Interviewer: What is the target?

Designer: A bacterial thioredoxin domain-containing protein, possibly just one domain of it. The site spans its N-terminal strand, a neighbouring loop and a helix bearing glutamates.

Interviewer: The target sequence is MIKEITNTDYKETIAATPAGVCIVFKELCPHCKNMEKVLEKFGQLMPAAVLLGLDIQKNPDAAKALGAERAPTVCVIKDGAVRRTKTGLMNPKELLALYQMG

The starting binder, a nanobody, is QVQLVESGGGLVQPGGSLRLSCAASGFTSFIRAMGWYRQAPGKQRELVARFTNTGTIEYADSVKGRFTISGDNAKNTVYLQMNSLKPEDTAVYYCNAEYSPLFNRRREYDYWGQGTQVTVSS

Modelled complex:
Amino acid sequence: MIKEITNTDYKETIAATPAGVCIVFKELCPHCKNMEKVLEKFGQLMPAAVLLGLDIQKNPDAAKALGAERAPTVCVIKDGAVRRTKTGLMNPKELLALYQMG
Amino acid sequence: QVQLVESGGGLVQPGGSLRLSCAASGFTSFIRAMGWYRQAPGKQRELVARFTNTGTIEYADSVKGRFTISGDNAKNTVYLQMNSLKPEDTAVYYCNAEYSPLFNRRREYDYWGQGTQVTVSS
């Protein structure tokens, strides 16, 4: 189950995350349909990765702080910090590569 | 698609304890909440306990202090510890998952398990 984070808890939650990804989404997001399947596949390939979600419309301050201007955006978290951010669609292979870049 | 499988129901004497389990499988990443509902014969299904993917926990007033909901993310499993059981707790207990697609967060789907019978009787 993806943990949804907010303007008020994103700093603490990210700081407590050794390795994971955050999907930045919005309420009506047709492009996020592909990312739903991508994230389910990623979770199977990397079961130890923490999965977080952030609604950009409800949490604009957190989204800005994570470097996300629009949905969908993926933020890679390593050692309690956002290391990489990529906007737009990607397949499971591309997400895994983004996650594993160190 | 989300599948829910309950276990742990049975017959117990008043004052006894049971632990229900609900294992979730399928597309579980976008479940927003999981919980337990119960339905006694001739009554409407009612909330027992629920927790959300933001960490909020809710209990029905009738079970507060006696029942505890918990989860194990590694196993995609939700538990209901039921202590100090009363005859009034006799019901079919259903696991529920509230699913919201990432591409349309306005839509919510309820997925239900098959139910497990809890009977509290002398």
């Amino acid at each position: 189950m993806i943990k949804e984070i907010t303007n008020t808890d994103y700093k603490e939650t990210i700081a407590a995350t050794p390795a994971g990804v955050c999907i930045v989404f919005k309420e009506l997001c047709p492009h996020c349909k592909n990312m739903e399947k991508v994230l389910e596949k990623f979770g199977q390939l990397m079961p130890a990765a923490v999965l977080l979600g952030l609604d950009i419309q409800k949490n604009p301050d957190a989204a800005k702080a994570l470097g996300a201007e629009r949905a969908p955006t993926v933020c890679v978290i390593k050692d309690g910090a956002v290391r990489r951010t990529k906007t737009g669609l990607m397949n499971p292979k591309e997400l895994l590569a983004l996650y594993q870049m160190g | 698609q989300v599948q829910l499988v309950e276990s742990g129901g049975g017959l117990v004497q008043p004052g006894g304890s049971l632990r229900l389990s609900c294992a979730a499988s399928g597309f579980t990443s976008f479940i927003r909440a999981m919980g337990w509902y119960r339905q006694a014969p001739g009554k409407q299904r009612e909330l027992v306990a629920r927790f959300t993917n933001t960490g909020t926990i809710e209990y029905a007033d009738s079970v507060k202090g006696r029942f505890t909901i918990s989860g194990d993310n590694a196993k995609n499993t939700v538990y209901l510890q039921m202590n100090s059981l009363k005859p009034e707790d006799t019901a079919v207990y259903y696991c529920n998952a509230e699913y919201s697609p990432l591409f349309n967060r306005r839509r919510e789907y309820d997925y239900w398990g098959q139910g497990t019978q809890v009977t509290v009787s002398s």

How should I read your answers?

Designer: Every structure and effect on binding comes from a prediction model, not a laboratory measurement. Numbering is sequential along each chain, without an antibody scheme. Each mutant is built on and compared with the reference, the best design so far.

Interviewer: Take S to F at position 29 in CDR1 and L to M at position 102 in CDR3. S29 hydrogen-bonds to the target's I2 and E40, while L102 rests against its F25, C32 and E36. How would you classify this mutant?

Designer: As affinity-reducing, by prediction. It has no reliable pose, so its contacts are unknown. Phenylalanine loses serine's hydroxyl and methionine is more flexible than leucine, so either could be responsible.

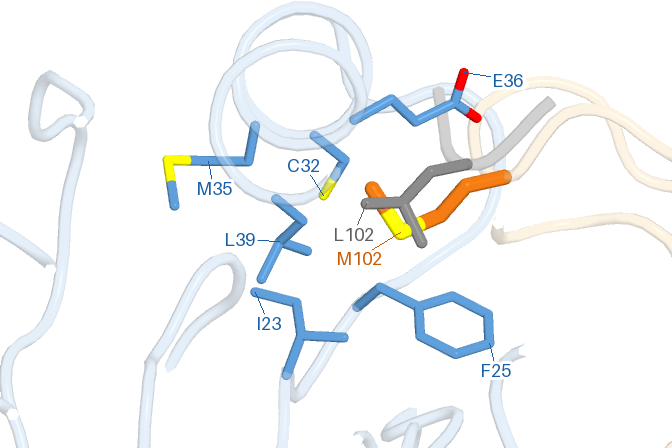
L to M at position 102 near the target's F25, C32 and E36, with the old side chain gray, the new one orange and target residues blue. Each close-up shows one of several predicted models, with close polar atoms joined by dashes; the text goes by what most predictions agree on, which may be fewer bonds.

Interviewer: Try F to L at position 27 and P to L at position 101. F27 leans on the target's E40, and P101 grazes its E36. Which way does affinity shift?

Designer: Sharply downward, in the prediction, with no dependable placement. Losing proline's rigidity may loosen CDR3, though the change at 27 could also matter.

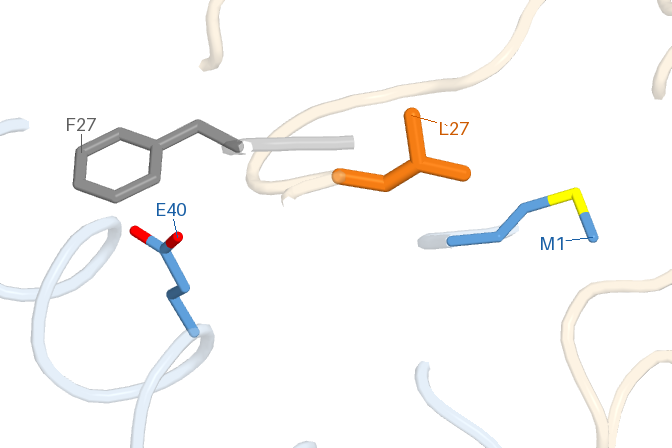
F to L at position 27, with the target's M1 and E40.

Interviewer: What about F to Y at position 27, beside the target's E40, with L to V at position 102, against its F25, C32 and E36? Positive, negative or null?

Designer: The predicted effect is negative, and the pose is uncertain. Valine may be too short to fill leucine's space, but tyrosine's added hydroxyl is not tested separately.

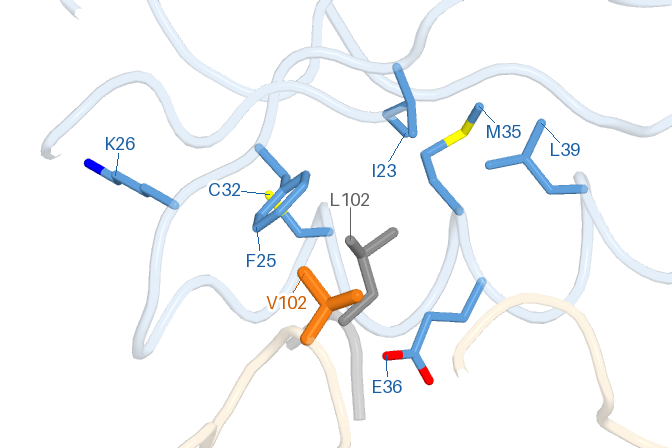
L to V at position 102, near the target's I23, F25, C32 and E36.

Interviewer: Consider T to M at position 28 and R to Y at position 106. T28 brushes the target's M1 and E40, while R106 touches its L28 and forms a salt bridge with its E27. Gain, loss or neutral?

Designer: A predicted loss, without a settled pose. Tyrosine cannot make that salt bridge, which may account for part of it.

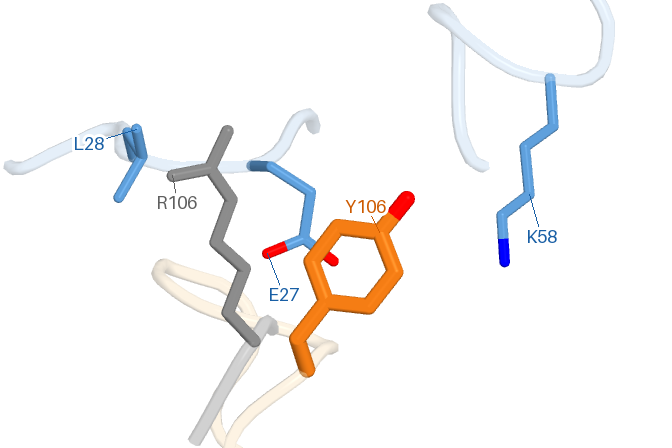
R to Y at position 106, with the target's E27, L28 and K58.

Interviewer: Assume T to R at position 56 in CDR2 and F to Y at position 103. T56 has no steady contact. F103 lies against the target's C32 and K33, with a backbone hydrogen bond to its C29. Is binding predicted to drop?

Designer: No, it's predicted to rise, and this mutant becomes the reference. Y103 keeps the backbone bond and the contact with the target's K33, but no longer leans on C32. R56 has no steady partner either. These contacts don't explain the gain.

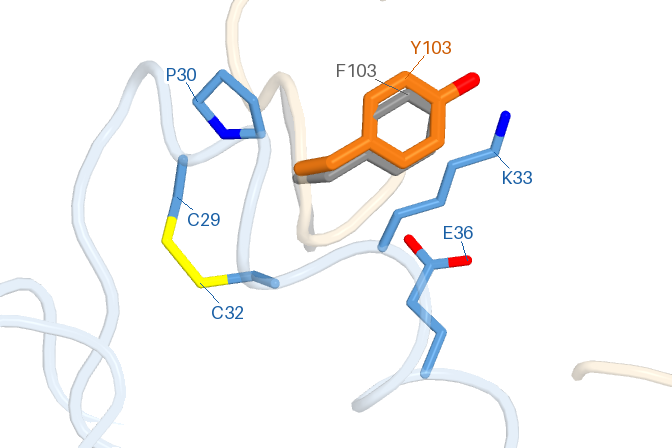
F to Y at position 103, near the target's C29, C32 and K33.

Interviewer: Now T to K at position 28 and F to I at position 30. In this reference, T28's backbone hydrogen-bonds to the target's E40, and F30 sits against its I2, E36 and L39. Better or worse?

Designer: Much worse than the reference, as modelled, with no trustworthy pose. With these neighbours, the smaller isoleucine may not replace the ring's packing, though the lysine could contribute.

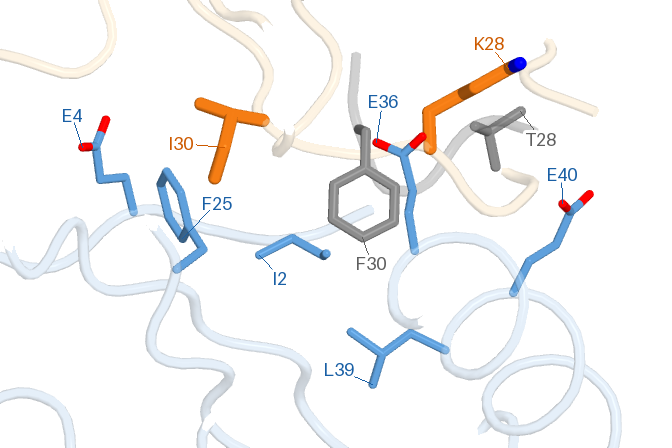
F to I at position 30 and T to K at position 28, near the target's I2, E36, L39 and E40.

Interviewer: Take those same two changes plus R to I at position 105. R105 forms a salt bridge with the target's E4, touches its F25 and E27, and bonds to the E27 backbone. How does that classify?

Designer: As strongly affinity-reducing, by prediction, and the placement is unresolved. Isoleucine cannot form the salt bridge, but the other two changes already fare badly without it, so its own cost is unclear.

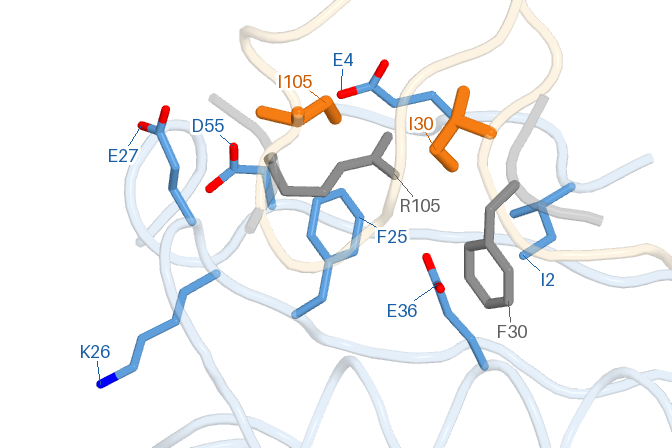
F to I at position 30 and R to I at position 105, near the target's I2, E4, F25 and E27.

Interviewer: Suppose F to K at position 30, against the target's I2, E36 and L39, and N to Y at position 104, which touches its L28. Where does affinity go?

Designer: It is expected to fall steeply, and no convincing pose emerges. A charge may sit poorly beside the target's hydrophobic I2 and L39, or tyrosine may crowd the loop.

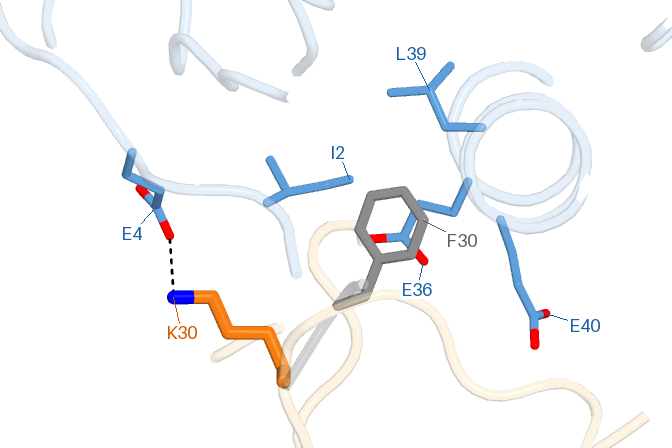
F to K at position 30, near the target's I2, E36 and L39.

Interviewer: And at those same contacts, F to I at position 30 with N to T at position 104? What sign does the effect take?

Designer: Strongly negative in the prediction, with the pose in doubt. Every mutant lacking F30 so far fares badly, which suggests this CDR1 arrangement relies on the ring, though it is never changed alone.

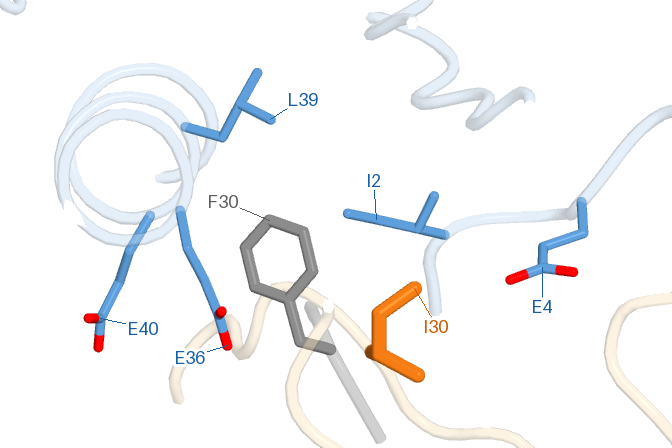
F to I at position 30, with the target's I2, E4, E36 and L39.

Interviewer: Take F to R at position 27, T to K at position 28 and S to L at position 29. F27 now touches the target's K37 and E40, T28's backbone bonds to E40, and S29 bonds to I2 and E40. What label does it get?

Designer: A predicted gain, and all three changes carry into the new reference. R27 forms a salt bridge with the target's E36, and K28 forms one with its E40 while keeping the backbone bond. L29 retains its backbone bonds and nestles against the target's I2, L39, E40 and L51. The binder's F30 also reaches the target's I23.

Positive charges plausibly suit the acidic helix, and leucine the hydrophobic patch beside it. No single change can take the credit, and K28 also appears in mutants that fare badly.

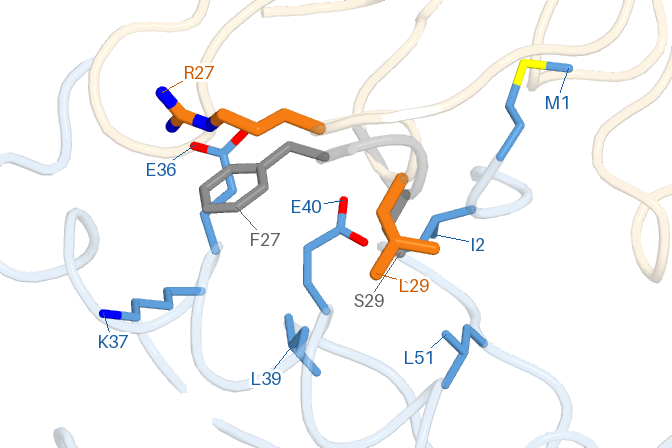
S to L at position 29 and F to R at position 27, near the target's I2, E36, L39, E40 and L51.

Interviewer: Assume N to T at position 104, beside the target's L28, and R to I at position 105, which pairs with its E4 and touches its F25 and E27. Does predicted binding drop?

Designer: Yes, it's predicted to drop a long way, with no reliable pose. Losing the salt bridge to the acidic E4 is a plausible cause, although the threonine may share the blame.

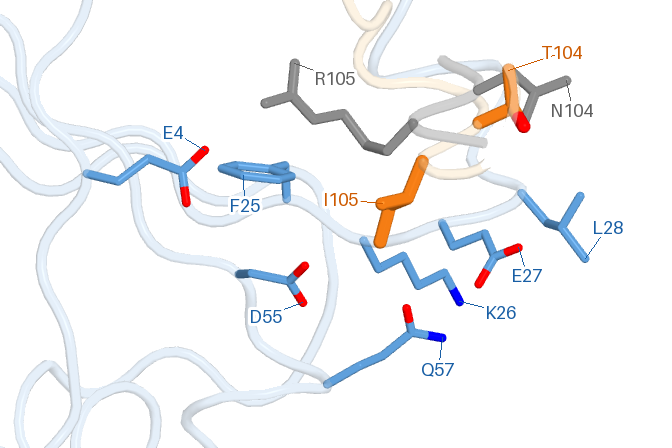
R to I at position 105 and N to T at position 104, near the target's E4, F25, E27 and L28.

Interviewer: How about F to I at position 30 with Y to L at position 99? F30 contacts the target's I2, I23, E36 and L39, and Y99 hydrogen-bonds to its E36. Would this bind better or worse?

Designer: Better than the reference, as computed, so both changes are kept. The pose shifts. I30 lies against the target's I2, E4 and F25, while L99 only skims its M1. The binder's A24 gains contact with M1 too. K28 loses its backbone bond to the target's E40 but settles against I2 and L39, where L29 gives up its packing.

Isoleucine at 30 appears earlier only in mutants that lose ground, so its value seems to depend on its neighbours. The remodelled CDR1, the leucine at 99, or both may allow this different fit.

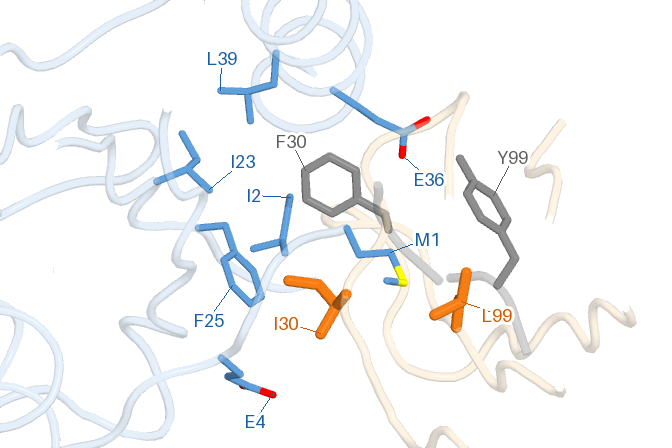
F to I at position 30 and Y to L at position 99, near the target's M1, I2, E4, F25 and E36.

Interviewer: Consider R to Y at position 27 and P to I at position 101. R27 has its salt bridge with the target's E36, which P101 lightly touches. How would you class it?

Designer: As strongly affinity-reducing in the model, with no secure placement. The salt bridge and proline's constraint both go. Both mutants replacing P101 fare very badly, hinting that it helps shape the loop.

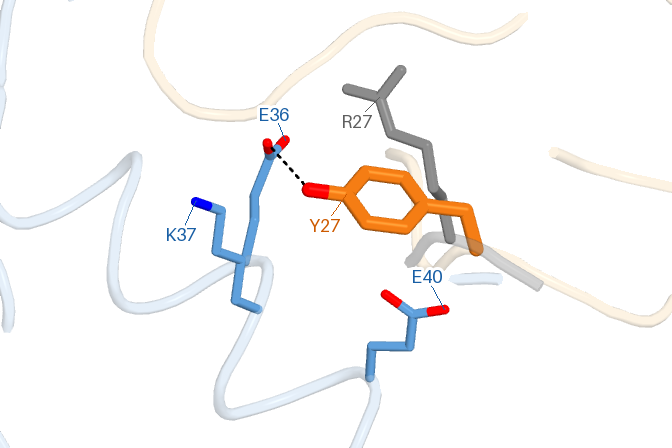
R to Y at position 27, with the target's E36, K37 and E40.

Interviewer: Try N to A at position 53 and L to Q at position 102. N53 now just grazes the target's E4, while L102 sits against its I2, I23, F25 and E36. Which direction does affinity take?

Designer: Steeply downward, by prediction, and the pose is unreliable. A polar amide probably suits that largely hydrophobic spot poorly, though the alanine's part is unknown.

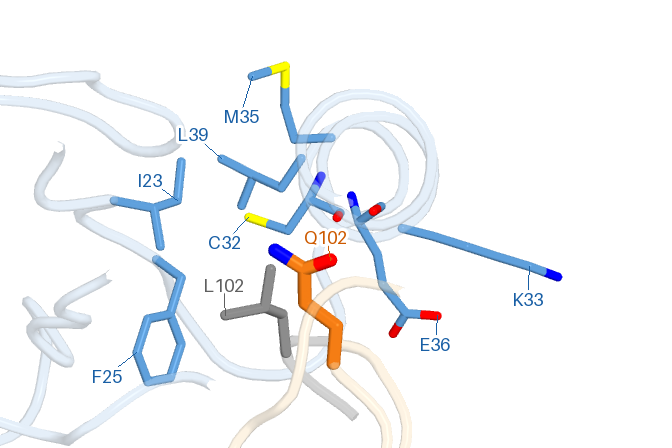
L to Q at position 102, laid onto the reference pose near the target's I23, F25 and E36.

Interviewer: What of L to F at position 29, whose backbone bonds to the target's I2, and L to A at position 102, in that same hydrophobic spot? Positive, negative or null?

Designer: The computed effect is strongly negative, without a credible pose. Alanine probably leaves a gap, and phenylalanine may be too bulky at 29. Each replacement of L102 accompanies a predicted loss, suggesting that leucine's shape matters as well as its hydrophobicity.

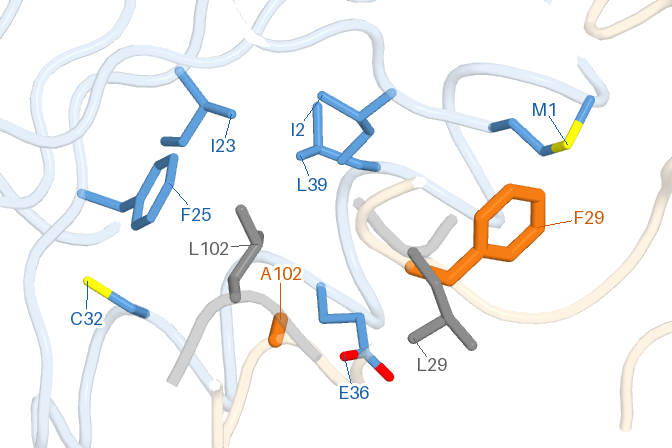
L to A at position 102 and L to F at position 29, laid onto the reference pose near the target's I2, I23 and F25.

Interviewer: Take I to E at position 30 and R to K at position 105. I30 touches the target's I2, E4 and F25. R105 bridges its E4 and D55, contacts F25 and E27, and lies near the like-charged K58. Gain, loss or neutral?

Designer: A large predicted loss, with the placement uncertain. Glutamate would put negative charge near the target's E4 and its hydrophobic neighbours. Lysine keeps the positive charge but may not span both acids as arginine does.

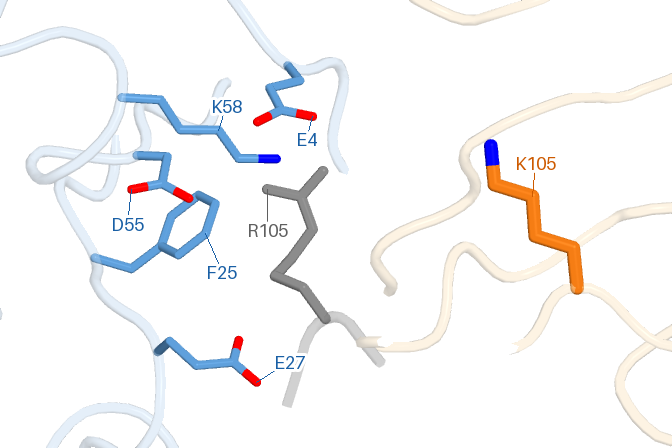
R to K at position 105, laid onto the reference pose near the target's E4, F25, E27 and D55.

Interviewer: Which design is best overall?

Designer: The one carrying R27, K28, L29, I30, R56, L99 and Y103. It is predicted to bind far better than the start, and its interface is modelled with confidence. Its sequence is QVQLVESGGGLVQPGGSLRLSCAASGRKLIIRAMGWYRQAPGKQRELVARFTNTGRIEYADSVKGRFTISGDNAKNTVYLQMNSLKPEDTAVYYCNAELSPLYNRRREYDYWGQGTQVTVSS

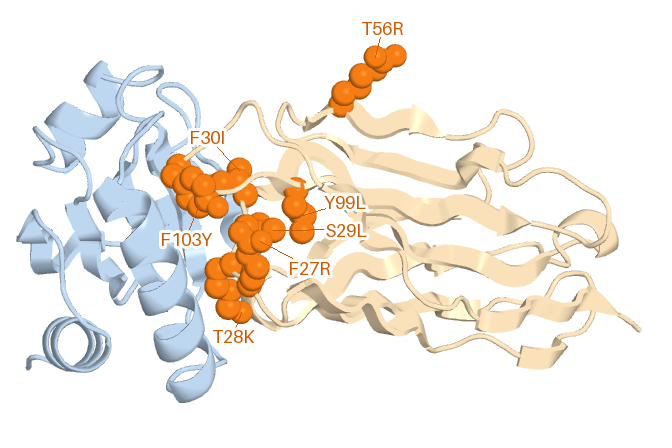
The whole final complex, with the target pale blue, the binder pale orange and side chains that differ from the start as orange spheres.

Interviewer: So what does this target want from a binder?

Designer: The predictions favor a CDR1 lying along the target's N-terminal strand, with the backbones of the binder's L29 and I31 bonding to the target's I2. They favor hydrophobic side chains over the target's I2, I23 and F25, namely leucine at 102 and, given suitable neighbours, isoleucine at 30. Arginine at 27 pairs with the target's E36, and arginine at 105 with its E4 and D55. The long lysine at 28 lies across the target's L39, E40 and L51, and an aromatic at 103 rests on its K33.

They disfavor charge at 30, phenylalanine at 29, and replacing the binder's P101, L102, N104 or R105. Since these changes always come in combination, each preference remains an inference.